Engineer: Peptide deformylase, the enzyme that trims the formyl group from new bacterial proteins, poses a mixed problem at this site. Greasy side chains sit beside exposed backbone and scattered acids, so a binder has to bury the first without stranding the others. The two chains are these.

Target, peptide deformylase: MIHPILTYPDPLLKKISQPVTQFDSALQQLVSDMFDTMYNANGVGLAAPQIGILRRICVLDPASGKEEEAQPLVLINPQILSGEGLTTFEEGCLSVPGYYGEIKRYERIQVQFNDLQGQEQTAILDGFTAIIAQHEMDHLNGKLFIEHLGSSERDLIRRKIRKAMKEGSYQ

Starting binder, a 65-residue minibinder: MWDSLSEEDKAFVREQERIYKEKGLMEQLERLESETDPNDPASMRYYLLLLRQNDAPLKSGKPQM

The predicted pose of the binder on its target:
């Protein structure tokens, strides 16, 4: 099922998501809905708080929107164990539609997480997949990508959004 | 109900259908339509909401997270 995506300044986007403790059919349905929602929006990642669900769940597919084989990945209760390298990527967010910024991320991360069956996994993610994972994990801690920008650039984006909302043009 | 939408909303839906076709994304649009009951005004408003949310990502051509 496709869900509406919450957009800044919705206060739910600032909240801390809680761990998943039950790995049941409801979780499988939620993850399925998150993938449906992400793919319908041509997204490469989605975190559960973006659909109003405060659970520590991320879905990603770096091949989304491309003529390439799908590479779906589910990260439940993810934790970065280590990161190395720095890269800059121009990030956009489904919850901040129409706005972009150059964000520094680890180029490569070691992530510990649960799969859909609740089994603990450890993986090395690099490149674009590592960037997406870090972006989605920020959502679980109530952080939008604009919070990585310098204060003047972040404040400018916030003012532009407030103006767009008053004018009925914010998507 | 299609008829429950304003003329502005109808024009938006027609333009979105044109854009989805031009970008080769008709499967995504058809999936969204499959969850919509055209005879239920609340279902049609939900469809319109989802189309509006997809508008900026659809037009940007940049990866969205």
């Amino acid at each position: 099922m496709i869900h509406p995506i919450l957009t800044y300044p919705d206060p739910l986007l600032k909240k801390i998501s809680q761990p998943v403790t039950q790995f049941d059919s409801a979780l499988q349905q939620l993850v399925s809905d998150m993938f449906d929602t992400m793919y319908n929006a041509n997204g490469v990642g989605l975190a559960a708080p973006q659909i109003g669900i405060l659970r520590r769940i991320c879905v990603l597919d770096p091949a989304s929107g491309k003529e390439e084989e799908a590479q779906p990945l589910v990260l439940i209760n993810p934790q970065i164990l280590s990161g190395e390298g720095l890269t800059t990527f121009e990030e956009g967010c489904l919850s901040v539609p129409g706005y972009y910024g150059e964000i520094k991320r680890y180029e490569r991360i070691q992530v510990q997480f649960n799969d859909l069956q609740g089994q603990e996994q450890t993986a090395i993610l690099d490149g674009f997949t590592a960037i997406i994972a870090q972006h989605e994990m920020d959502h679980l801690n109530g952080k939008l990508f604009i919070e990585h920008l310098g204060s003047s650039e972040r404040d400018l984006i916030r003012r532009k959004i407030r103006k767009a909302m008053k004018e009925g043009s914010y998507q | 109900m299609w008829d429950s939408l304003s003329e502005e909303d109808k024009a938006f839906v027609r333009e979105q259908e044109r854009i989805y076709k031009e970008k080769g994304l008709m499967e995504q649009l058809e999936r969204l339509e499959s969850e919509t009951d055209p005879n239920d005004p609340a279902s049609m408003r939900y469809y319109l909401l989802l189309l509006r949310q997809n508008d900026a990502p659809l037009k940007s051509g940049k990866p969205q997270m």

How does the starting design meet that surface?

Analyst: With two helices and a tail. On helix 2, the binder's R31 pairs with the target's D36, and E35 hydrogen-bonds through its side chain to the backbone of the target's I2. Helix 3 lies along the target's first residues, and the binder's tail runs past V44 and L94 to end with M65 among F89, I131, I132 and H135. All of this is computed: a structure prediction model, not a bench assay, supplies both the poses and the verdicts, so real binding remains unknown.

Engineer: The first candidate is N54→H/M65→H, one substitution on helix 3 and one at the tail's end. What happens?

Analyst: Predicted affinity falls, so the starting design stays the current lead. N54 hydrogen-bonds to N40 of the target, both side chain and backbone, while M65 packs into the greasy group around I131 and I132. The model places neither histidine with confidence. Since the two arrive together, the loss can't be assigned to either.

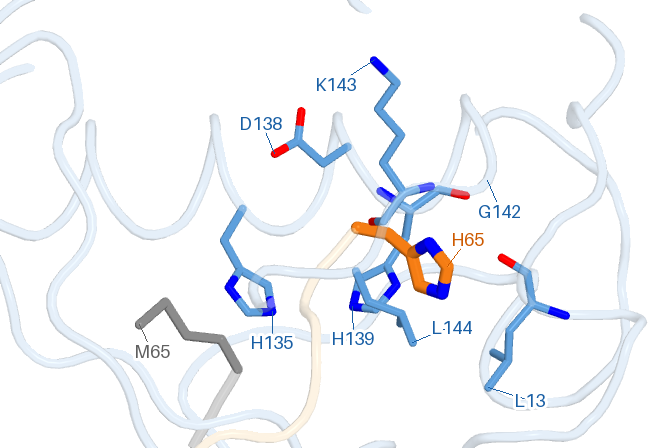
The binder's M65→H substitution laid onto the earlier design's pose, old side chain gray, new one orange, and target residues L13, H135, D138, H139, G142, K143 and L144 blue. Only one of the repeated predictions is pictured each time, with dashes for its possible hydrogen bonds; the text goes by what most predictions agree on, which may be fewer bonds.

Engineer: Next is Q64→I, one residue earlier in the tail. Does a greasy side chain suit that spot?

Analyst: Predicted affinity rises, and I64 is carried forward in a new current lead. Position 64 keeps its backbone-to-backbone hydrogen bond with the target's V44. Its side chain used to touch L94 alone and now packs against C93 as well. A likely reason is that isoleucine suits these neighbors better than a polar amide does.

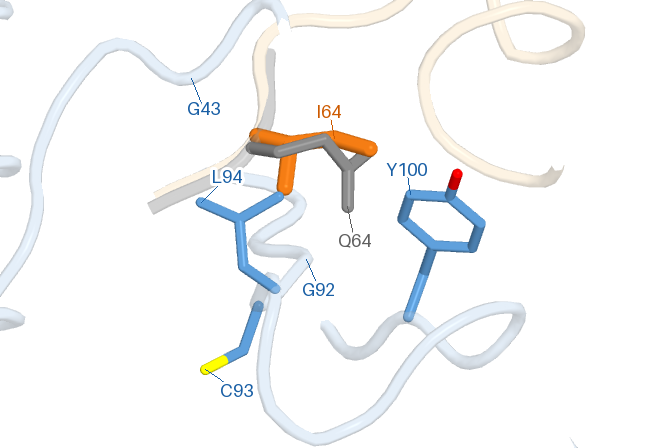
Close-up of the binder's Q64→I substitution with target residues G43, G92, C93, L94 and Y100.

Engineer: Then M65→F, on its own this time. Could an aromatic ring fill the space methionine occupies?

Analyst: It costs predicted affinity, and M65 stays. Methionine touches F89, E91, I131, I132 and H135 of the target, while the phenylalanine has no reliable modelled position. Perhaps the bulky, rigid ring fits less easily than methionine's slim, flexible chain.

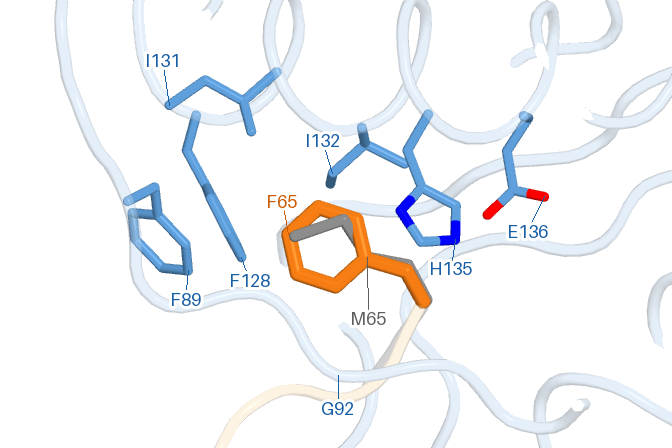
Close-up of the binder's M65→F substitution with target residues F89, G92, F128, I131, I132, H135 and E136.

Engineer: What about E35→F on helix 2, facing the target's M1 and I2?

Analyst: Predicted affinity falls sharply, and the current lead is unchanged. E35 does two jobs: it packs on M1 and I2, and its side chain hydrogen-bonds to I2's backbone. Phenylalanine cannot make that bond from its side chain, which may be why the model finds no settled place for it.

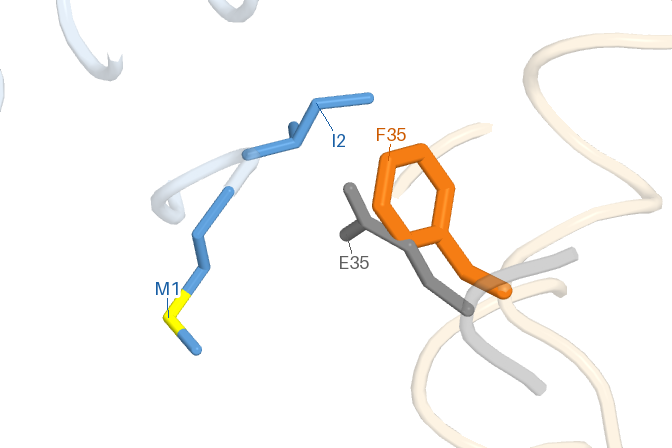
Close-up of the binder's E35→F substitution with target residues M1 and I2.

Engineer: The next candidate is Y46→E/Q53→R, both on helix 3. Where does it land?

Analyst: Far below the current lead in predicted affinity, so neither substitution is kept. Y46 packs on the target's P4 and hydrogen-bonds to the backbone of I2; Q53 packs on P4 and I5 and reaches the backbones of H3 and I5. Both replacements are poorly resolved, and the pair leaves open which one does the harm.

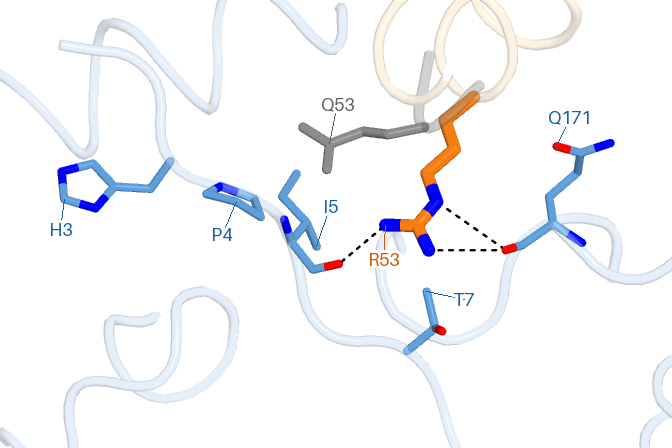
Close-up of the binder's Q53→R substitution with target residues H3, P4, I5, T7 and Q171.

Engineer: Now Q28→N/Y46→R, a shorter amide on helix 2 and a positive charge on helix 3. Better or worse?

Analyst: Predicted affinity rises, and both substitutions enter the current lead. N28 gives up a side-chain bond to the target's N42 for one to the backbone of Y39, and its own backbone still bonds to N40. R46 keeps the hydrogen bond to I2's backbone but loses tyrosine's packing on P4. With contacts both won and lost, they don't clearly explain the gain, and it belongs to the pair.

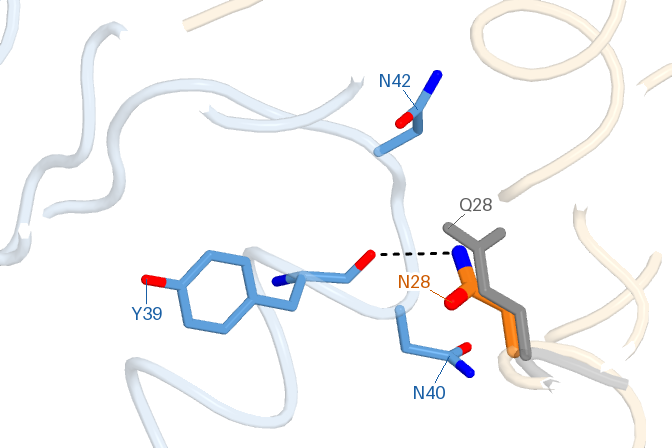
Close-up of the binder's Q28→N substitution with target residues Y39, N40 and N42.

Engineer: Back to helix 2 with E35→L. It removes an acid that sits near the target's D36, so does that relief pay?

Analyst: No, predicted affinity drops steeply and E35 remains. L35 still packs on I2, but contact with M1 is gone, and so is the side-chain bond to I2's backbone. Leucine and phenylalanine share that missing bond, so it is a plausible cause of both losses.

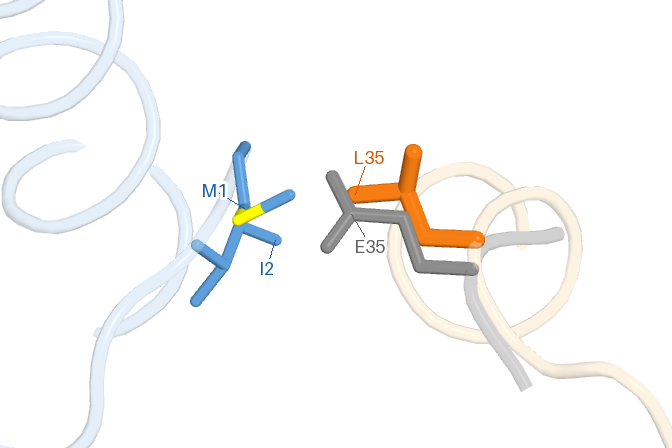
Close-up of the binder's E35→L substitution with target residues M1 and I2.

Engineer: Q53→R returns, now paired with L58→I, also on helix 3. How does this candidate do?

Analyst: It raises predicted affinity, and R53 and I58 join the current lead. R53 keeps the side-chain hydrogen bond to I5's backbone and adds one to the backbone of Q171, while giving up its packing on I5. L58 has no steady contact; I58 just grazes N40, A41 and N42. Arginine's longer polar reach may help, though the two substitutions aren't separated.

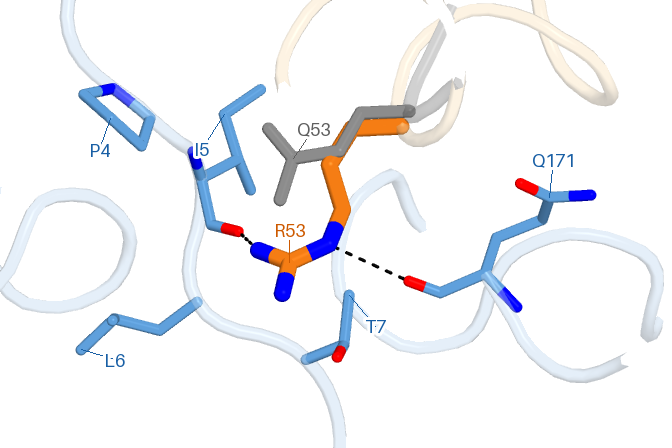
Close-up of the binder's Q53→R substitution with target residues P4, I5, L6, T7 and Q171.

Engineer: With the surroundings changed, I64→Q puts the original residue back in the tail. Does that matter now?

Analyst: Hardly: predicted affinity stays about level, and the current lead keeps I64. Glutamine loses the packing on C93 and Y100 but gains a hydrogen bond to Y100, and the backbone pairing with V44 holds. The new bond may roughly offset the lost greasy contact.

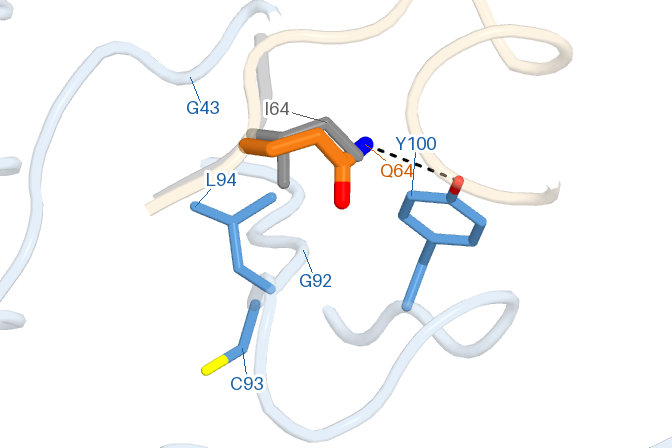
Close-up of the binder's I64→Q substitution with target residues G43, G92, C93, L94 and Y100.

Engineer: R52→Q swaps a charged side chain on helix 3 for a neutral one. Is R52 doing much?

Analyst: Apparently so, because predicted affinity falls heavily, and R52 stays. Yet its only modelled contact is a light touch on the target's Q171, and Q52 isn't placed with confidence. So slight a contact doesn't explain so large a loss.

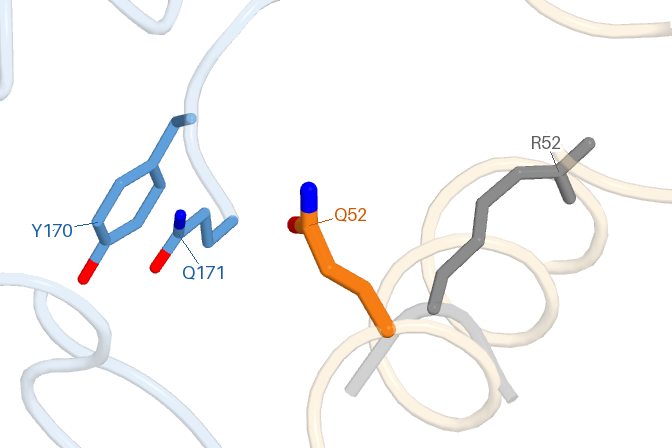
Close-up of the binder's R52→Q substitution with target residues Y170 and Q171.

Engineer: At the tail's end, M65→T offers something small and partly polar. Does it fit?

Analyst: Predicted affinity falls, leaving the current lead as it was. T65 does have a modelled position, with new hydrogen bonds to Q50, H135 and the backbone of G92. It still packs on I132 and H135 but no longer reaches F89, E91 or I131. The likely reading is that those bonds don't repay the greasy contact a smaller side chain gives up.

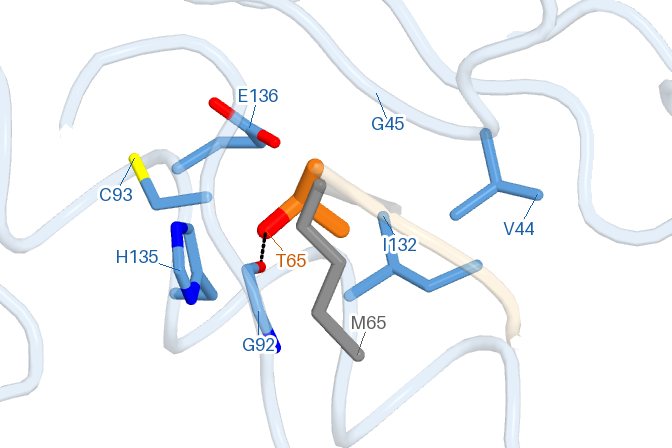
Close-up of the binder's M65→T substitution with target residues V44, G45, G92, C93, I132, H135 and E136.

Engineer: Consider A56→I/K62→E, which enlarges a helix 3 residue and reverses a charge in the tail.

Analyst: This candidate suffers a large fall in predicted affinity, and neither substitution is adopted. A56 packs on the target's P97; K62 forms a salt bridge with E90 and lies against Y100. Neither new side chain has a dependable position. An acid facing E90 should repel it, but the added bulk at 56 could matter too.

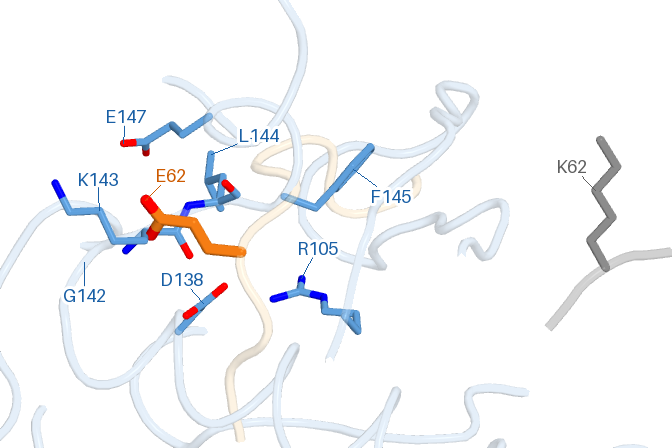
The binder's K62→E substitution laid onto the earlier design's pose, with target residues R105, D138, G142, K143, L144, F145 and E147.

Engineer: L32→I on helix 2 only reshapes a greasy side chain. Is that enough to register?

Analyst: It is: predicted affinity rises, and I32 becomes part of the current lead. L32 only skims the target's I2 and N40, whereas I32 packs firmly on N40. Nearby, N28 also packs on N40 and R31 on I2. Isoleucine's different shape probably sits better here.

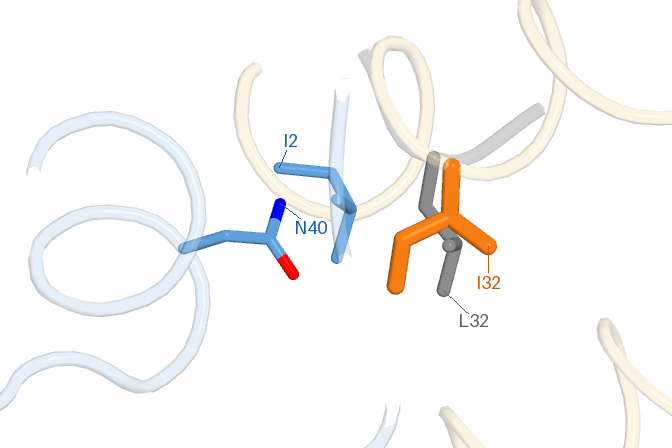
Close-up of the binder's L32→I substitution with target residues I2 and N40.

Engineer: Against this newer lead, I64→Q comes up once more. Same answer?

Analyst: Not quite; this time predicted affinity falls, and I64 stays. I64 now packs on G92, C93, L94 and Y100, and glutamine keeps only L94 while gaining its hydrogen bond to Y100. With more greasy contact to lose, the trade probably turns unfavorable.

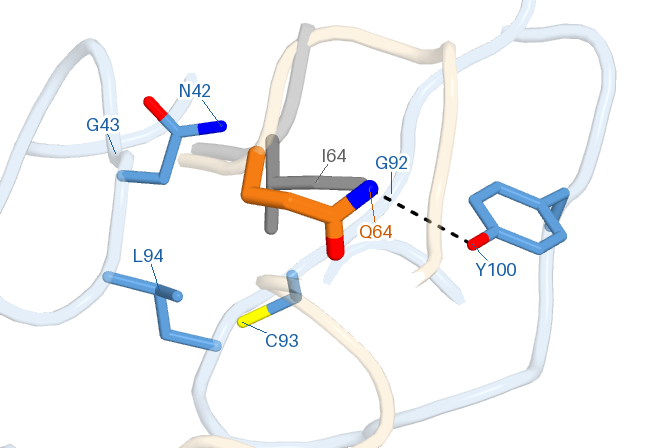
Close-up of the binder's I64→Q substitution with target residues N42, G43, G92, C93, L94 and Y100.

Engineer: R52→A/K62→R strips one charge and keeps another. What does the pair do?

Analyst: Predicted affinity plunges, and the current lead stands. K62's salt bridge with E90 and R52's faint touch on Q171 both give way to side chains without a confident pose. Arginine at 62 would keep the positive charge, but this pair alone can't say whether it is harmful.

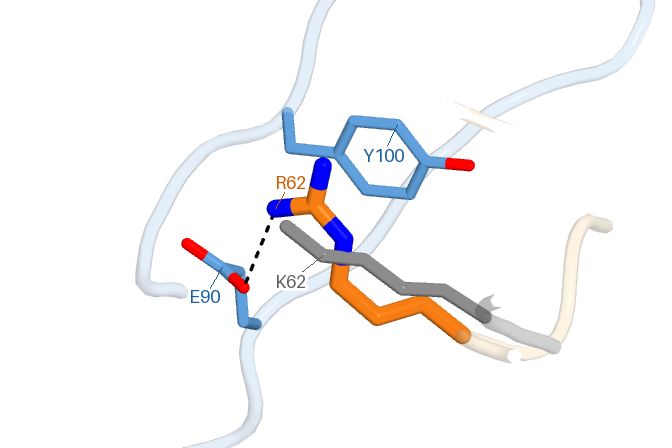
Close-up of the binder's K62→R substitution with target residues E90 and Y100.

Engineer: And R52→A by itself?

Analyst: Again a severe drop in predicted affinity, with R52 retained. Losing this arginine is therefore enough for a large fall, and K62→R stays unjudged. Alanine and glutamine both lack the positive charge, which may be what counts, though the light contact with Q171 doesn't show why.

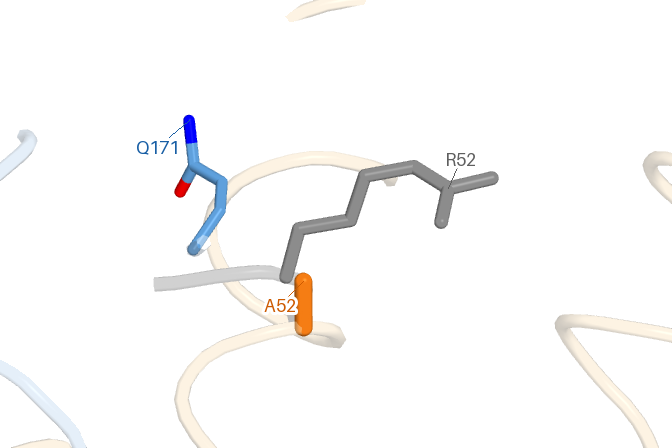
The binder's R52→A substitution laid onto the earlier design's pose, with target residue Q171.

Engineer: Which candidate stands as the overall best?

Analyst: The one carrying Q28→N, L32→I, Y46→R, Q53→R, L58→I and Q64→I. Its predicted affinity is far above the starting design's, and its modelled interface is confident.

Final binder: MWDSLSEEDKAFVREQERIYKEKGLMENLERIESETDPNDPASMRRYLLLLRRNDAPIKSGKPIM

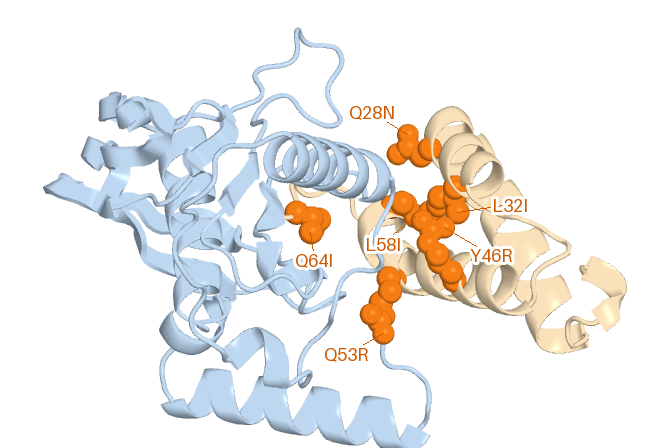
The whole final complex, with the target pale blue, the binder pale orange and the side chains that differ from the start shown as orange spheres.

Engineer: What does this target want from a binder, then?

Analyst: The predictions favor a greasy tail end. Position 65 wants methionine's slim length: phenylalanine and threonine each lose, and histidine loses in a pair. Position 64 favors isoleucine over glutamine, though once the two come out level. On helix 2, keep the acid at 35, which reaches I2's backbone, since greasy replacements cost a lot, and prefer isoleucine at 32. On helix 3, keep arginine at 52, even though its contacts don't explain its weight.

Other lessons carry more doubt because substitutions came together. Asparagine at 28 and arginine at 46 gain as a pair, as do arginine at 53 and isoleucine at 58. Keeping N54, A56 and K62 is the cautious choice, and an acid at 62, facing E90, looks especially risky. Above all, avoid trading away a side chain that satisfies the target's exposed backbone merely to add grease.